Scientist: The target is a TlpA disulfide reductase family protein from an unclassified Chryseobacterium.
Target sequence: MKLSEIIKKNKYTMLDFWASWCMPCRAEFPNQRKAYEQYHQKGFEIYAVSLDDTMKSWLKALEKENTPWYNLVDVKGMKGNSTNSYGVNSIPATFLITQNGTIIASGDELRGNGLRKILKNLFK
Starting nanobody, numbered straight along the chain: QVQLVESGGGLVQAGGSLRLSCAASGFTISDYLAWWYRQAPGKEREWVAAINDDGSETWYADSVKGRFTISRDNAKNTVYLQMNSLKPEDTAVYYCNVQDPYNGVDADQYWGQGTQVTVSA

Co-folded model of the target and the binder:
């Protein structure tokens, strides 16, 4: 099952590029968890792609953070195909994607209370 | 026709052993990272063991280190979890997961249906 299939199965999907060494990425996880708890059953999914270049670092971070959404690793990191496809030059990088594949919000819009504010309006 | 199928679960007494198998069909597992996850009732799913594509490196959650061993046989398209010194806390549905680590958002990921492991006191 690929990201494209997960997008089709949900009303909104947030694509999250992060890494274990990215403190600002991990600092957003409490906000993302609150949004996930509130909206996942209504059709919101998170798809997290780690850009860690070691399995050990990624798995240690996952064990600590225990994030409940889809978690994958791209061992090519910033040189990988997905960072090129989405134009990702730095992390955190986040994209809120509709069921039809349209990016409707990204970056700073999704930080802090931004993700939940947007989802509140979308799920009215 | 693509699927992962777990087997080897069951009821076992504390201190006992089980060996789980995860057989892939419809695709070749050899380019994939593999995981065992578990989910106890009322808990979030958590990873417990991982193995890289050629089997040269393995990783374990602290809760299972020294008791569980992940392995793979790429010629048989299968991943294994040897579980020793089982505790009631290990009671869960165990899931096999594989993912392509090389293609990012275009990577395939597959989950099995799970196999129940129940450890009685």
């Amino acid at each position: 099952m690929k990201l494209s299939e997960i997008i089709k199965k949900n009303k909104y999907t947030m694509l999250d590029f992060w890494a274990s060494w990215c403190m600002p990425c991990r600092a957003e996880f409490p906000n993302q968890r609150k949004a996930y708890e509130q909206y996942h059953q209504k059709g919101f999914e998170i798809y997290a792609v780690s850009l860690d270049d070691t399995m050990k670092s990624w798995l240690k971070a996952l064990e600590k953070e225990n994030t409940p959404w889809y978690n994958l690793v791209d061992v090519k990191g910033m040189k990988g195909n997905s960072t090129n496809s989405y134009g990702v030059n730095s992390i955190p990088a986040t994209f809120l994607i509709t069921q039809n594949g349209t990016i409707i919000a990204s970056g700073d819009e999704l930080r802090g209370n931004g993700l939940r504010k947007i989802l509140k309006n979308l799920f009215k | 026709q693509v699927q992962l199928v777990e087997s080897g679960g069951g009821l076992v007494q504390a201190g006992g052993s089980l060996r789980l198998s995860c057989a892939a069909s419809g695709f070749t597992i050899s380019d994939y990272l593999a995981w065992w996850y578990r989910q106890a009732p009322g808990k979030e799913r958590e990873w417990v063991a991982a193995i890289n594509d050629d089997g040269s490196e393995t990783w374990y959650a602290d809760s299972v280190k020294g008791r569980f061993t992940i392995s793979r046989d790429n010629a048989k398209n299968t991943v294994y979890l040897q579980m020793n010194s089982l505790k009631p806390e290990d009671t869960a549905v165990y899931y096999c997961n594989v993912q392509d680590p090389y293609n990012g958002v275009d990577a395939d990921q597959y989950w099995g249906q799970g196999t129940q492991v129940t450890v009685s006191a």
The structures and the binding effects discussed here are all computed; however plausible, none has been measured.

Scientist: The first variant has one replacement, Ala50 to Ile, in CDR2. What does Ala50 touch?

Colleague: Very little: it only grazes Leu59, on a helix of the target. The replacement is predicted to boost binding, so Ile50 is carried forward. It now sits firmly against Leu59, probably because a larger greasy side chain covers more of that greasy neighbor. The surroundings shift too. The binder's Trp35 trades Met55 and Leu59 for Leu62, and its Glu44 loses a salt bridge with the target's Arg33.

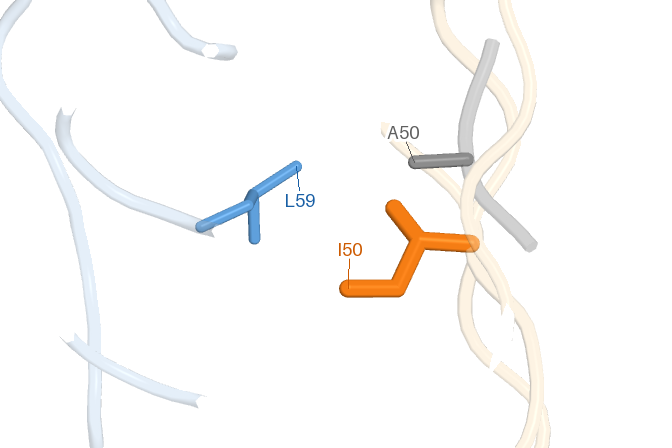
Ala50 to Ile beside the target's Leu59, with the old side chain in gray, the new one in orange and the target in blue. The close-ups each come from a single predicted structure, whose polar contacts are dashed; the discussion ignores those that don't recur across predictions.

Scientist: Next come three replacements at once: Leu33 to Phe and Trp35 to Met in CDR1, and Tyr110 to Trp in CDR3. What do the old residues do?

Colleague: Leu33 packs against the target's Met55 and Trp58, Trp35 lies against Trp58 and Leu62, and Tyr110 just brushes Met1. Together the three bring a predicted gain, and all of them join the incumbent. Phe33 keeps Met55, Met35 only skims Trp58, and Trp110 now packs on Met1. Glu44 also regains its salt bridge with Arg33, and the binder's Trp47 again contacts Leu59. That recovered pairing of opposite charges may help, but nothing here separates the three replacements.

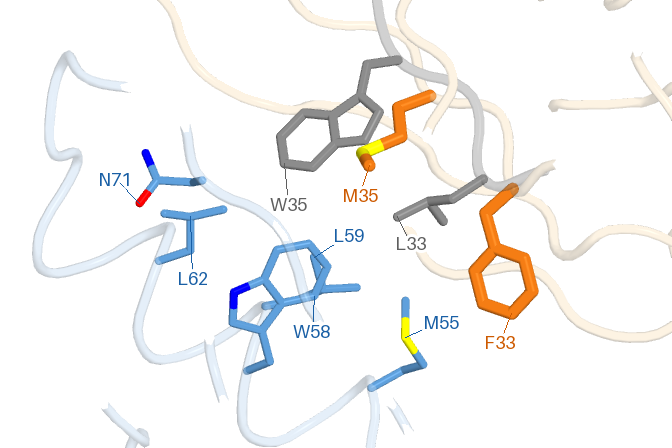
Leu33 to Phe and Trp35 to Met, near Met55, Trp58, Leu59, Leu62 and Asn71 of the target.

Scientist: Now Gln109 to His, late in CDR3. What is at stake there?

Colleague: Gln109 pairs backbone to backbone with the target's Met1, while its side chain packs on Tyr70 and Leu72. With His, predicted binding is essentially unchanged, so the incumbent keeps Gln109. His109 holds all those contacts and adds more, including side-chain hydrogen bonds to Tyr47 and to the backbone of Met1. Why the extra contacts bring no benefit isn't clear from the model; a polar ring simply seems able to stand in for the amide.

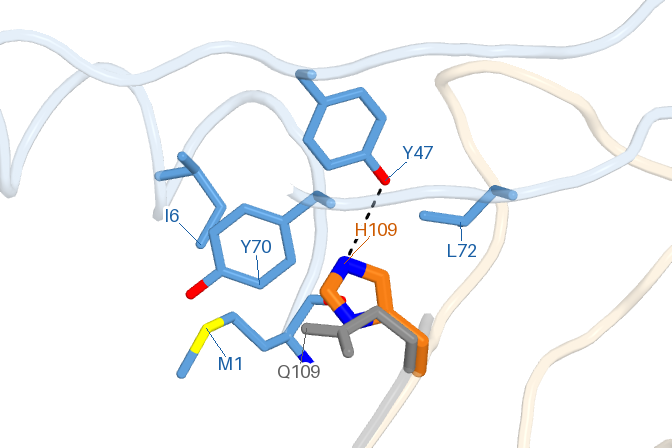
Gln109 to His, near Met1, Ile6, Tyr47, Tyr70 and Leu72 of the target.

Scientist: Another triple: Phe33 to Tyr, Asp100 to Thr and Asp108 to Asn. What do these three contact in the incumbent?

Colleague: Phe33 packs on Met55, and Asp100 grazes Val73. Asp108 is the busiest: its side chain hydrogen-bonds to the backbone of Met1 and forms a salt bridge with the target's Lys2, though it also lies near the like-charged Glu5. This variant is predicted to diminish binding by a wide margin, and the incumbent stands. The model doesn't settle on a placement for it, so there are no new contacts to read. Two negative charges disappear near a lysine, which may matter, but the blame can't be assigned to any one replacement.

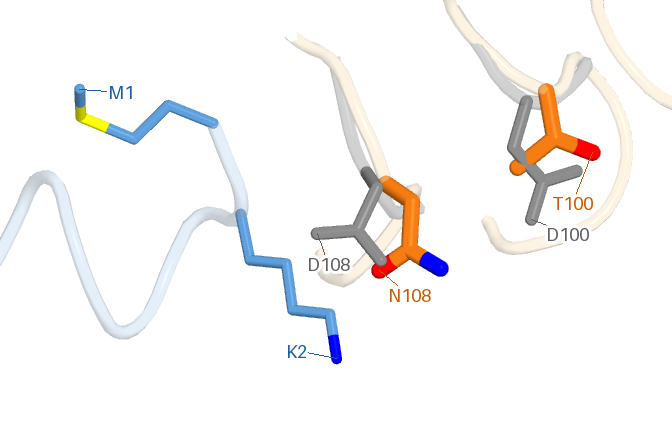
Asp108 to Asn and Asp100 to Thr, near Met1 and Lys2 of the target.

Scientist: And Pro101 to Asp, Gly104 to Phe and Ala107 to Asp, all in CDR3?

Colleague: Pro101 pairs backbone to backbone with the target's Val75. Gly104 lightly meets Tyr47, Asp74 and Ser82, and Ala107 lightly meets Met1, Lys2, Tyr47 and Leu72. A large predicted loss follows, and none of the three is kept. Again the model can't place the variant with confidence. Two added acids and a bulky ring, all in one loop, are each a plausible burden, but they can't be told apart.

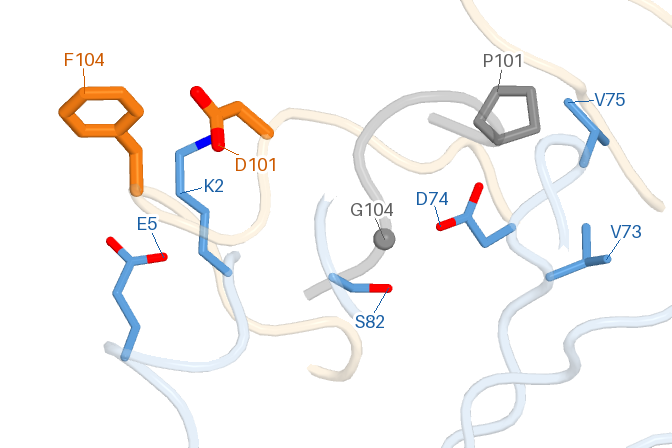
Gly104 to Phe and Pro101 to Asp, laid onto the earlier design's pose, near Lys2, Glu5, Val73, Asp74, Val75 and Ser82 of the target.

Scientist: Take Asp108 by itself, then, changed to Gln. It has that salt bridge with Lys2, the bond to Met1's backbone and Glu5 close by.

Colleague: Predicted binding holds level, and Asp108 stays in the incumbent. Gln108 still bonds to the backbone of Met1 and still packs on Lys2, but the salt bridge is gone, as is a backbone hydrogen bond from the binder's Asp106 to Lys2. One reading is that losing the attraction to Lys2 is offset by no longer crowding Glu5 with a like charge.

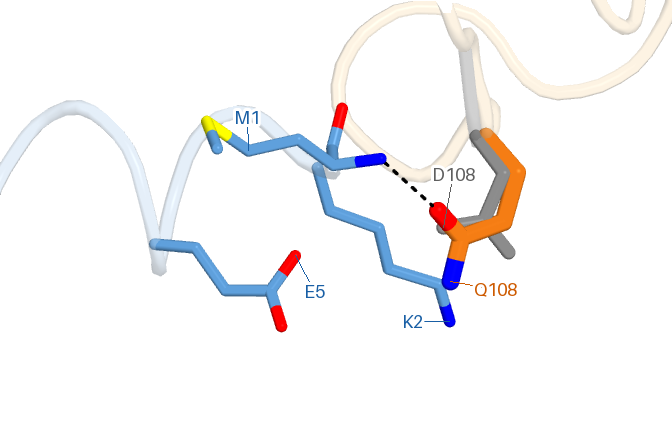
Asp108 to Gln, near Met1, Lys2 and Glu5 of the target.

Scientist: Back to CDR1: Phe33 to Arg, where Phe33 packs on Met55.

Colleague: This single replacement is predicted to diminish binding severely, so Phe33 remains. Arg33 still lies against Met55, yet contacts fall away in CDR3: the side-chain bond from Gln99 to Val73's backbone, the Pro101 pairing with Val75, and Tyr102's packing on Val75. A likely reason is that a positive charge is poorly suited to a greasy patch.

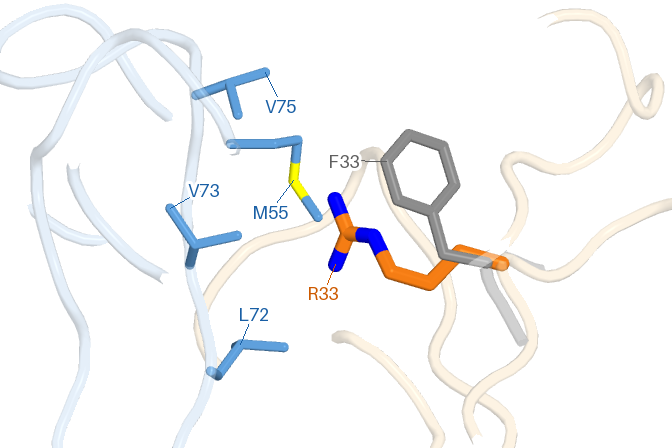
Phe33 to Arg, near Met55, Leu72, Val73 and Val75 of the target.

Scientist: What about Tyr102 to Trp, in CDR3?

Colleague: Tyr102 packs on the target's Val75, and its backbone hydrogen-bonds to Lys76. The replacement makes no real difference to predicted binding, and the incumbent keeps Tyr102. Trp102 still covers Val75, though the bond to Lys76 is no longer seen. Probably one large aromatic side chain serves about as well as the other here.

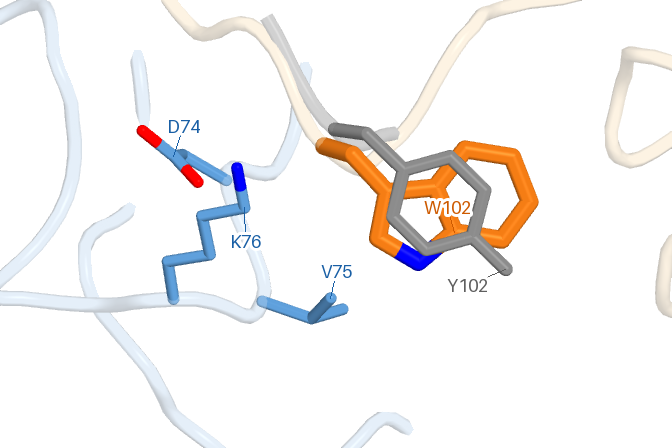
Tyr102 to Trp, near Asp74, Val75 and Lys76 of the target.

Scientist: Position 50 again: Ile50 to Leu. Ile50 packs on Leu59 alone.

Colleague: Here the predicted gain is large, and Leu50 enters the incumbent. Leu50 reaches Met55 and Trp58 as well as Leu59, while Met35 now packs properly on Trp58. The binder's Arg45 also picks up a backbone bond to Asn66, though Trp47 gives up its hydrogen bond to Leu59's backbone. The two side chains are equally greasy and equal in size, so the difference presumably lies in their branching, with leucine's shape fitting this helix better.

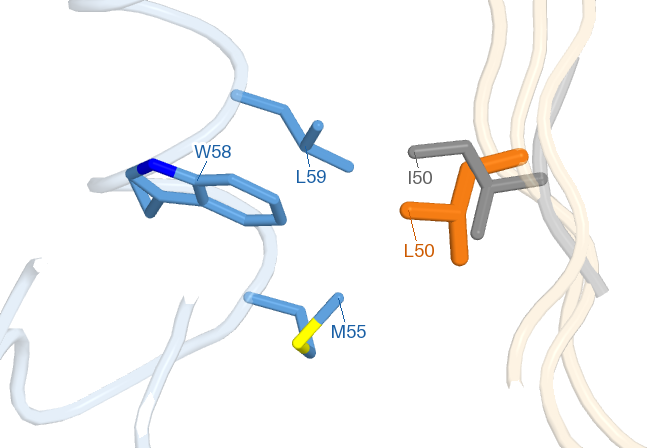
Ile50 to Leu, near Met55, Trp58 and Leu59 of the target.

Scientist: The following variant combines Leu50 to Ala, Val105 to Ile and Gln109 to Asn. What does Val105 contribute?

Colleague: Val105 sits in a mostly greasy pocket of the target formed by Leu3, Leu15, Phe17, Ser82 and Tyr86, with a backbone bond to Ser82. Leu50 and Gln109 have the contacts already described. The combination is a predicted loss, and all three replacements are dropped. Ala50 only grazes Leu59. Ile105 keeps Leu3, Ser82 and Tyr86 but swaps Leu15 and Phe17 for Tyr47 and Val49, and Asn109 no longer packs on Tyr70. Smaller side chains at 50 and 109 could both cost contact, but the variant doesn't say which replacement matters.

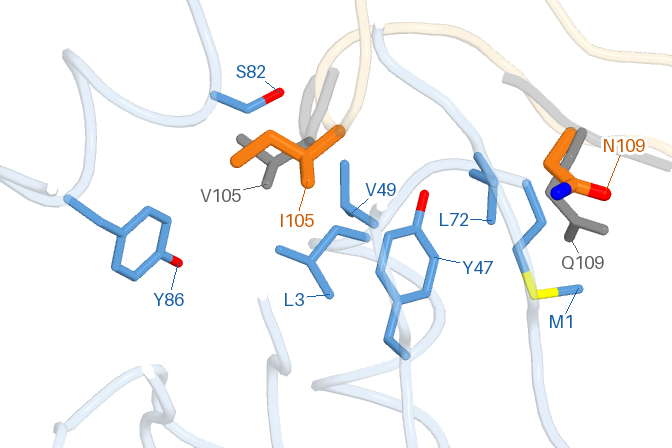
Val105 to Ile and Gln109 to Asn, near Met1, Leu3, Tyr47, Val49, Leu72, Ser82 and Tyr86 of the target.

Scientist: Pro101 comes up alone now, changed to Leu. Its one listed contact is the backbone pairing with Val75.

Colleague: The replacement is predicted to weaken binding greatly, and Pro101 stays. Leu101 has no steady contact with the target, and nearby bonds from Gln99 to Val73 and from Tyr102 to Lys76 vanish. Proline is unusually rigid, so a freer residue may let the loop drift from its place.

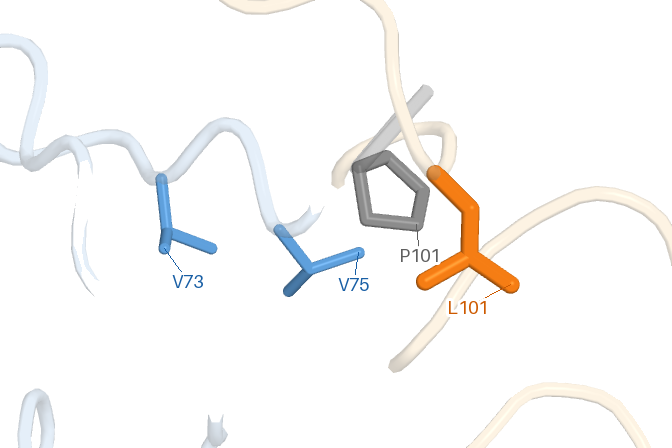
Pro101 to Leu, near Val73 and Val75 of the target.

Scientist: Asp106 to Ser, also in CDR3?

Colleague: Asp106 meets the target through its backbone, which hydrogen-bonds to Lys2. Predicted binding barely moves, and the incumbent is left as it was. Ser106 makes the same backbone bond, which suggests the acidic side chain contributes little.

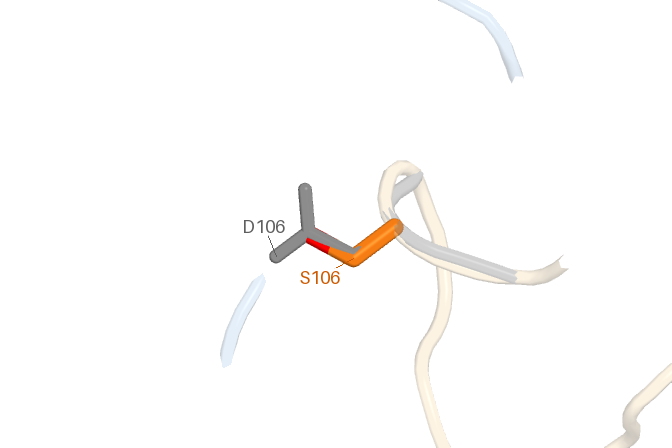
Asp106 to Ser, with no target residue close enough to be drawn.

Scientist: Can Leu50 to Ala be judged alone? Leu50 covers Met55, Trp58 and Leu59.

Colleague: Yes, and predicted binding comes out about level, so Leu50 is retained. Ala50 packs on Leu59 only, while the binder's Trp59 gains Lys56 and Pro101 packs on Val75. Those new contacts may compensate for the smaller side chain. The result sits awkwardly with the large gain from Ile50 to Leu, and the contacts don't resolve that. It also suggests that Ala50 alone doesn't account for the loss in the earlier triple.

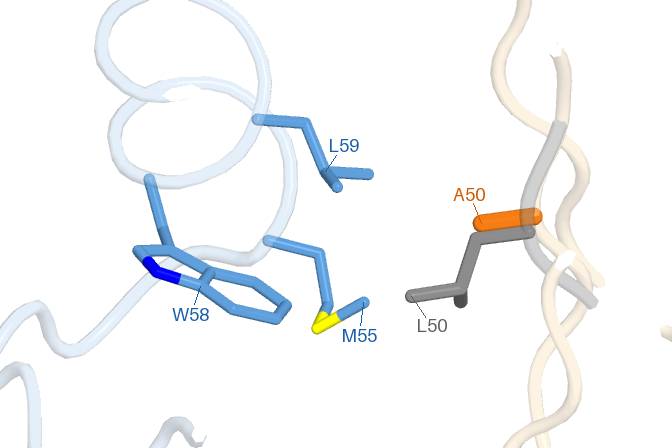
Leu50 to Ala, near Met55, Trp58 and Leu59 of the target.

Scientist: Pro101 to Tyr next, putting an aromatic ring beside Val75 in place of the proline that pairs with it.

Colleague: That is another severe predicted loss, and the proline is kept. Tyr101 does pack on Val75, and Phe33 gains Trp58 and Val73. But the backbone pairing at 101 is gone, along with Gln99's bond to Val73 and Leu50's contact with Trp58. Added greasy contact evidently doesn't make up for the proline, whose rigidity may again be what is missed.

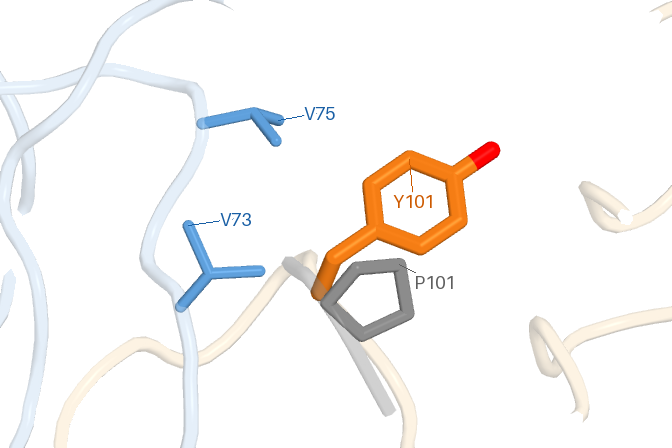
Pro101 to Tyr, near Val73 and Val75 of the target.

Scientist: Then a triple in the same loop: Gln99 to Gly, Asp108 to Glu and Gln109 to Val. What does Gln99 do?

Colleague: Its side chain hydrogen-bonds to the backbones of Asn71 and Val73 and packs on Leu72. Asp108 holds Met1 and Lys2, and Gln109 pairs with Met1 and packs on Tyr70 and Leu72. Together the replacements are predicted to diminish binding sharply, and none is adopted. Gly99 has no steady contact, Glu108 only packs on Lys2, and Val109 keeps its backbone pairing and Tyr70 but loses Leu72. Glycine has no side chain to make Gln99's bonds, a likely part of the cost, though the shares can't be divided.

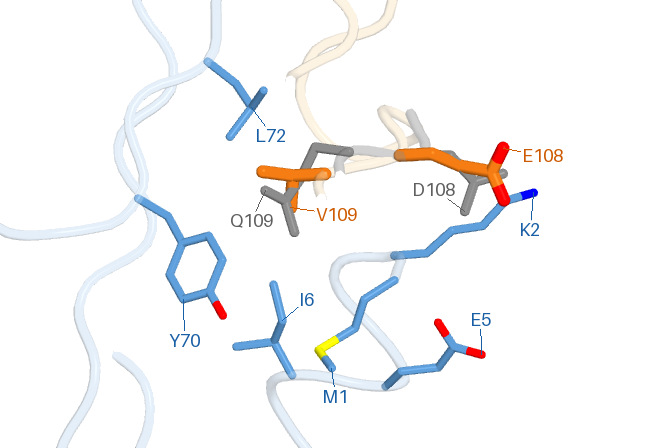
Gln109 to Val and Asp108 to Glu, near Met1, Lys2, Glu5, Ile6, Tyr70 and Leu72 of the target.

Scientist: One more at 101: Pro101 to Arg. Does a long, charged side chain fare differently where proline pairs with Val75?

Colleague: No, the predicted loss is again large, and Pro101 stays. This time the backbone pairing with Val75 survives, and Arg101 even packs on Met55 and Val75. Gln99 still loses its bond to Val73, and Leu50 its contact with Trp58. Counting contacts at 101 therefore can't explain the result; the loss of a rigid proline remains a possible common thread.

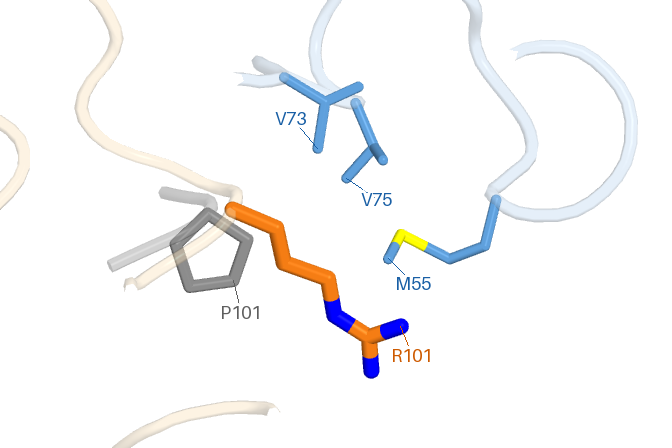
Pro101 to Arg, near Met55, Val73 and Val75 of the target.

Scientist: Now Tyr102 to Val, Val105 to Trp and Trp110 to Met together. Tyr102 covers Val75, Val105 fills its pocket, and Trp110 grazes Met1.

Colleague: Predicted binding drops steeply, and the incumbent is unchanged. The model offers no trustworthy placement, so the new contacts are unknown. Tryptophan may be too large for the space valine occupies, but the other two replacements could share the blame.

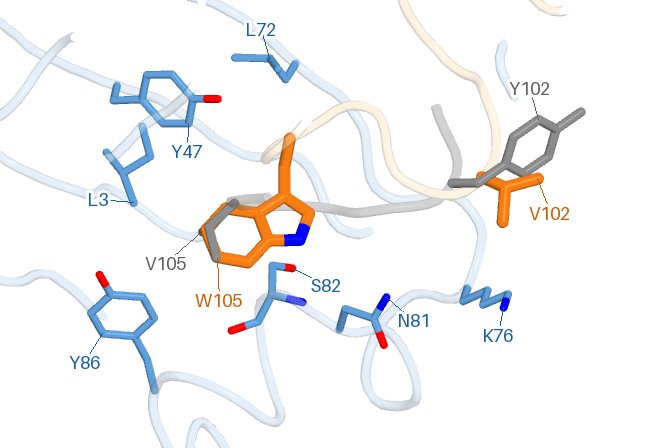
Val105 to Trp and Tyr102 to Val, near Leu3, Tyr47, Leu72, Lys76, Asn81, Ser82 and Tyr86 of the target.

Scientist: And Gln109 to Ser, by itself?

Colleague: Gln109 has its backbone pairing with Met1 and its side chain on Tyr70 and Leu72. The replacement brings a predicted loss, plain but not drastic, so Gln109 is kept. Ser109 retains the pairing but touches neither Tyr70 nor Leu72, and a new backbone pairing between Val105 and Leu3 doesn't rescue it. The shorter side chain probably leaves those two residues uncovered.

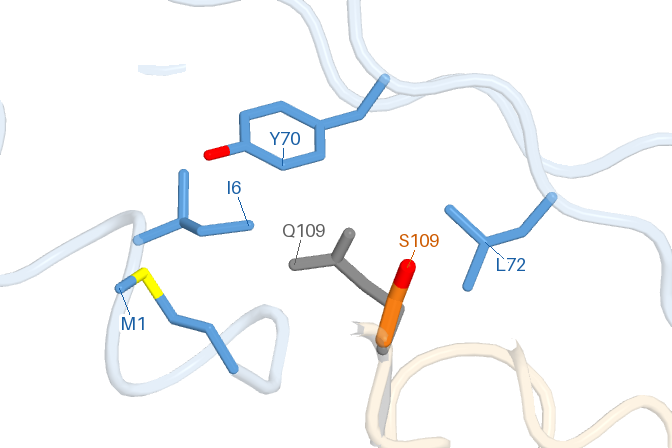
Gln109 to Ser, near Met1, Ile6, Tyr70 and Leu72 of the target.

Scientist: So which design ends up best overall?

Colleague: The incumbent set by Ile50 to Leu. It differs from the start by Leu33 to Phe, Trp35 to Met, Ala50 to Leu and Tyr110 to Trp, and its predicted gain over the start is large.
Final nanobody: QVQLVESGGGLVQAGGSLRLSCAASGFTISDYFAMWYRQAPGKEREWVALINDDGSETWYADSVKGRFTISRDNAKNTVYLQMNSLKPEDTAVYYCNVQDPYNGVDADQWWGQGTQVTVSA

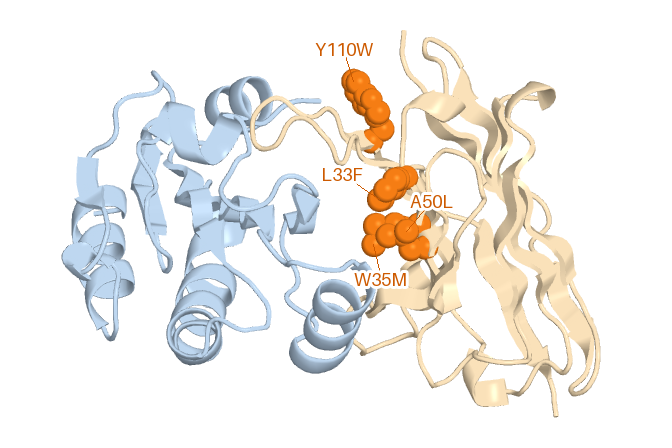
The whole final complex, with the target in pale blue, the binder in pale orange and the side chains that differ from the start as orange spheres.

Scientist: What does this target want from a binder, then?

Colleague: The predictions favor a greasy surface against the helix carrying Met55, Trp58 and Leu59. At binder position 33 they favor Phe and disfavor Arg; Tyr was tried only alongside other replacements. Position 50 suits Leu much better than Ile, but Ala does about as well as Leu, so size alone isn't the rule. Met35 and Trp110 arrived together with Phe33, so their separate worth is unknown.

In CDR3, Pro101 looks hardest to replace: Leu, Tyr and Arg each cost a great deal alone, and Asp did so in company. Position 102 accepts either Tyr or Trp against Val75. Position 109 wants a side chain that reaches Tyr70 and Leu72; Gln and His serve, while Ser falls short. Position 108 needs no charge, since Gln matches Asp, and at 106 Ser matches Asp.

More tentatively, it seems wise to keep Gln99 for its bonds to the Asn71 and Val73 backbones, and Val105 in its pocket, because replacements there were tried only in losing combinations. The main things to avoid are a positive charge at 33, any swap of Pro101, and a short side chain at 109.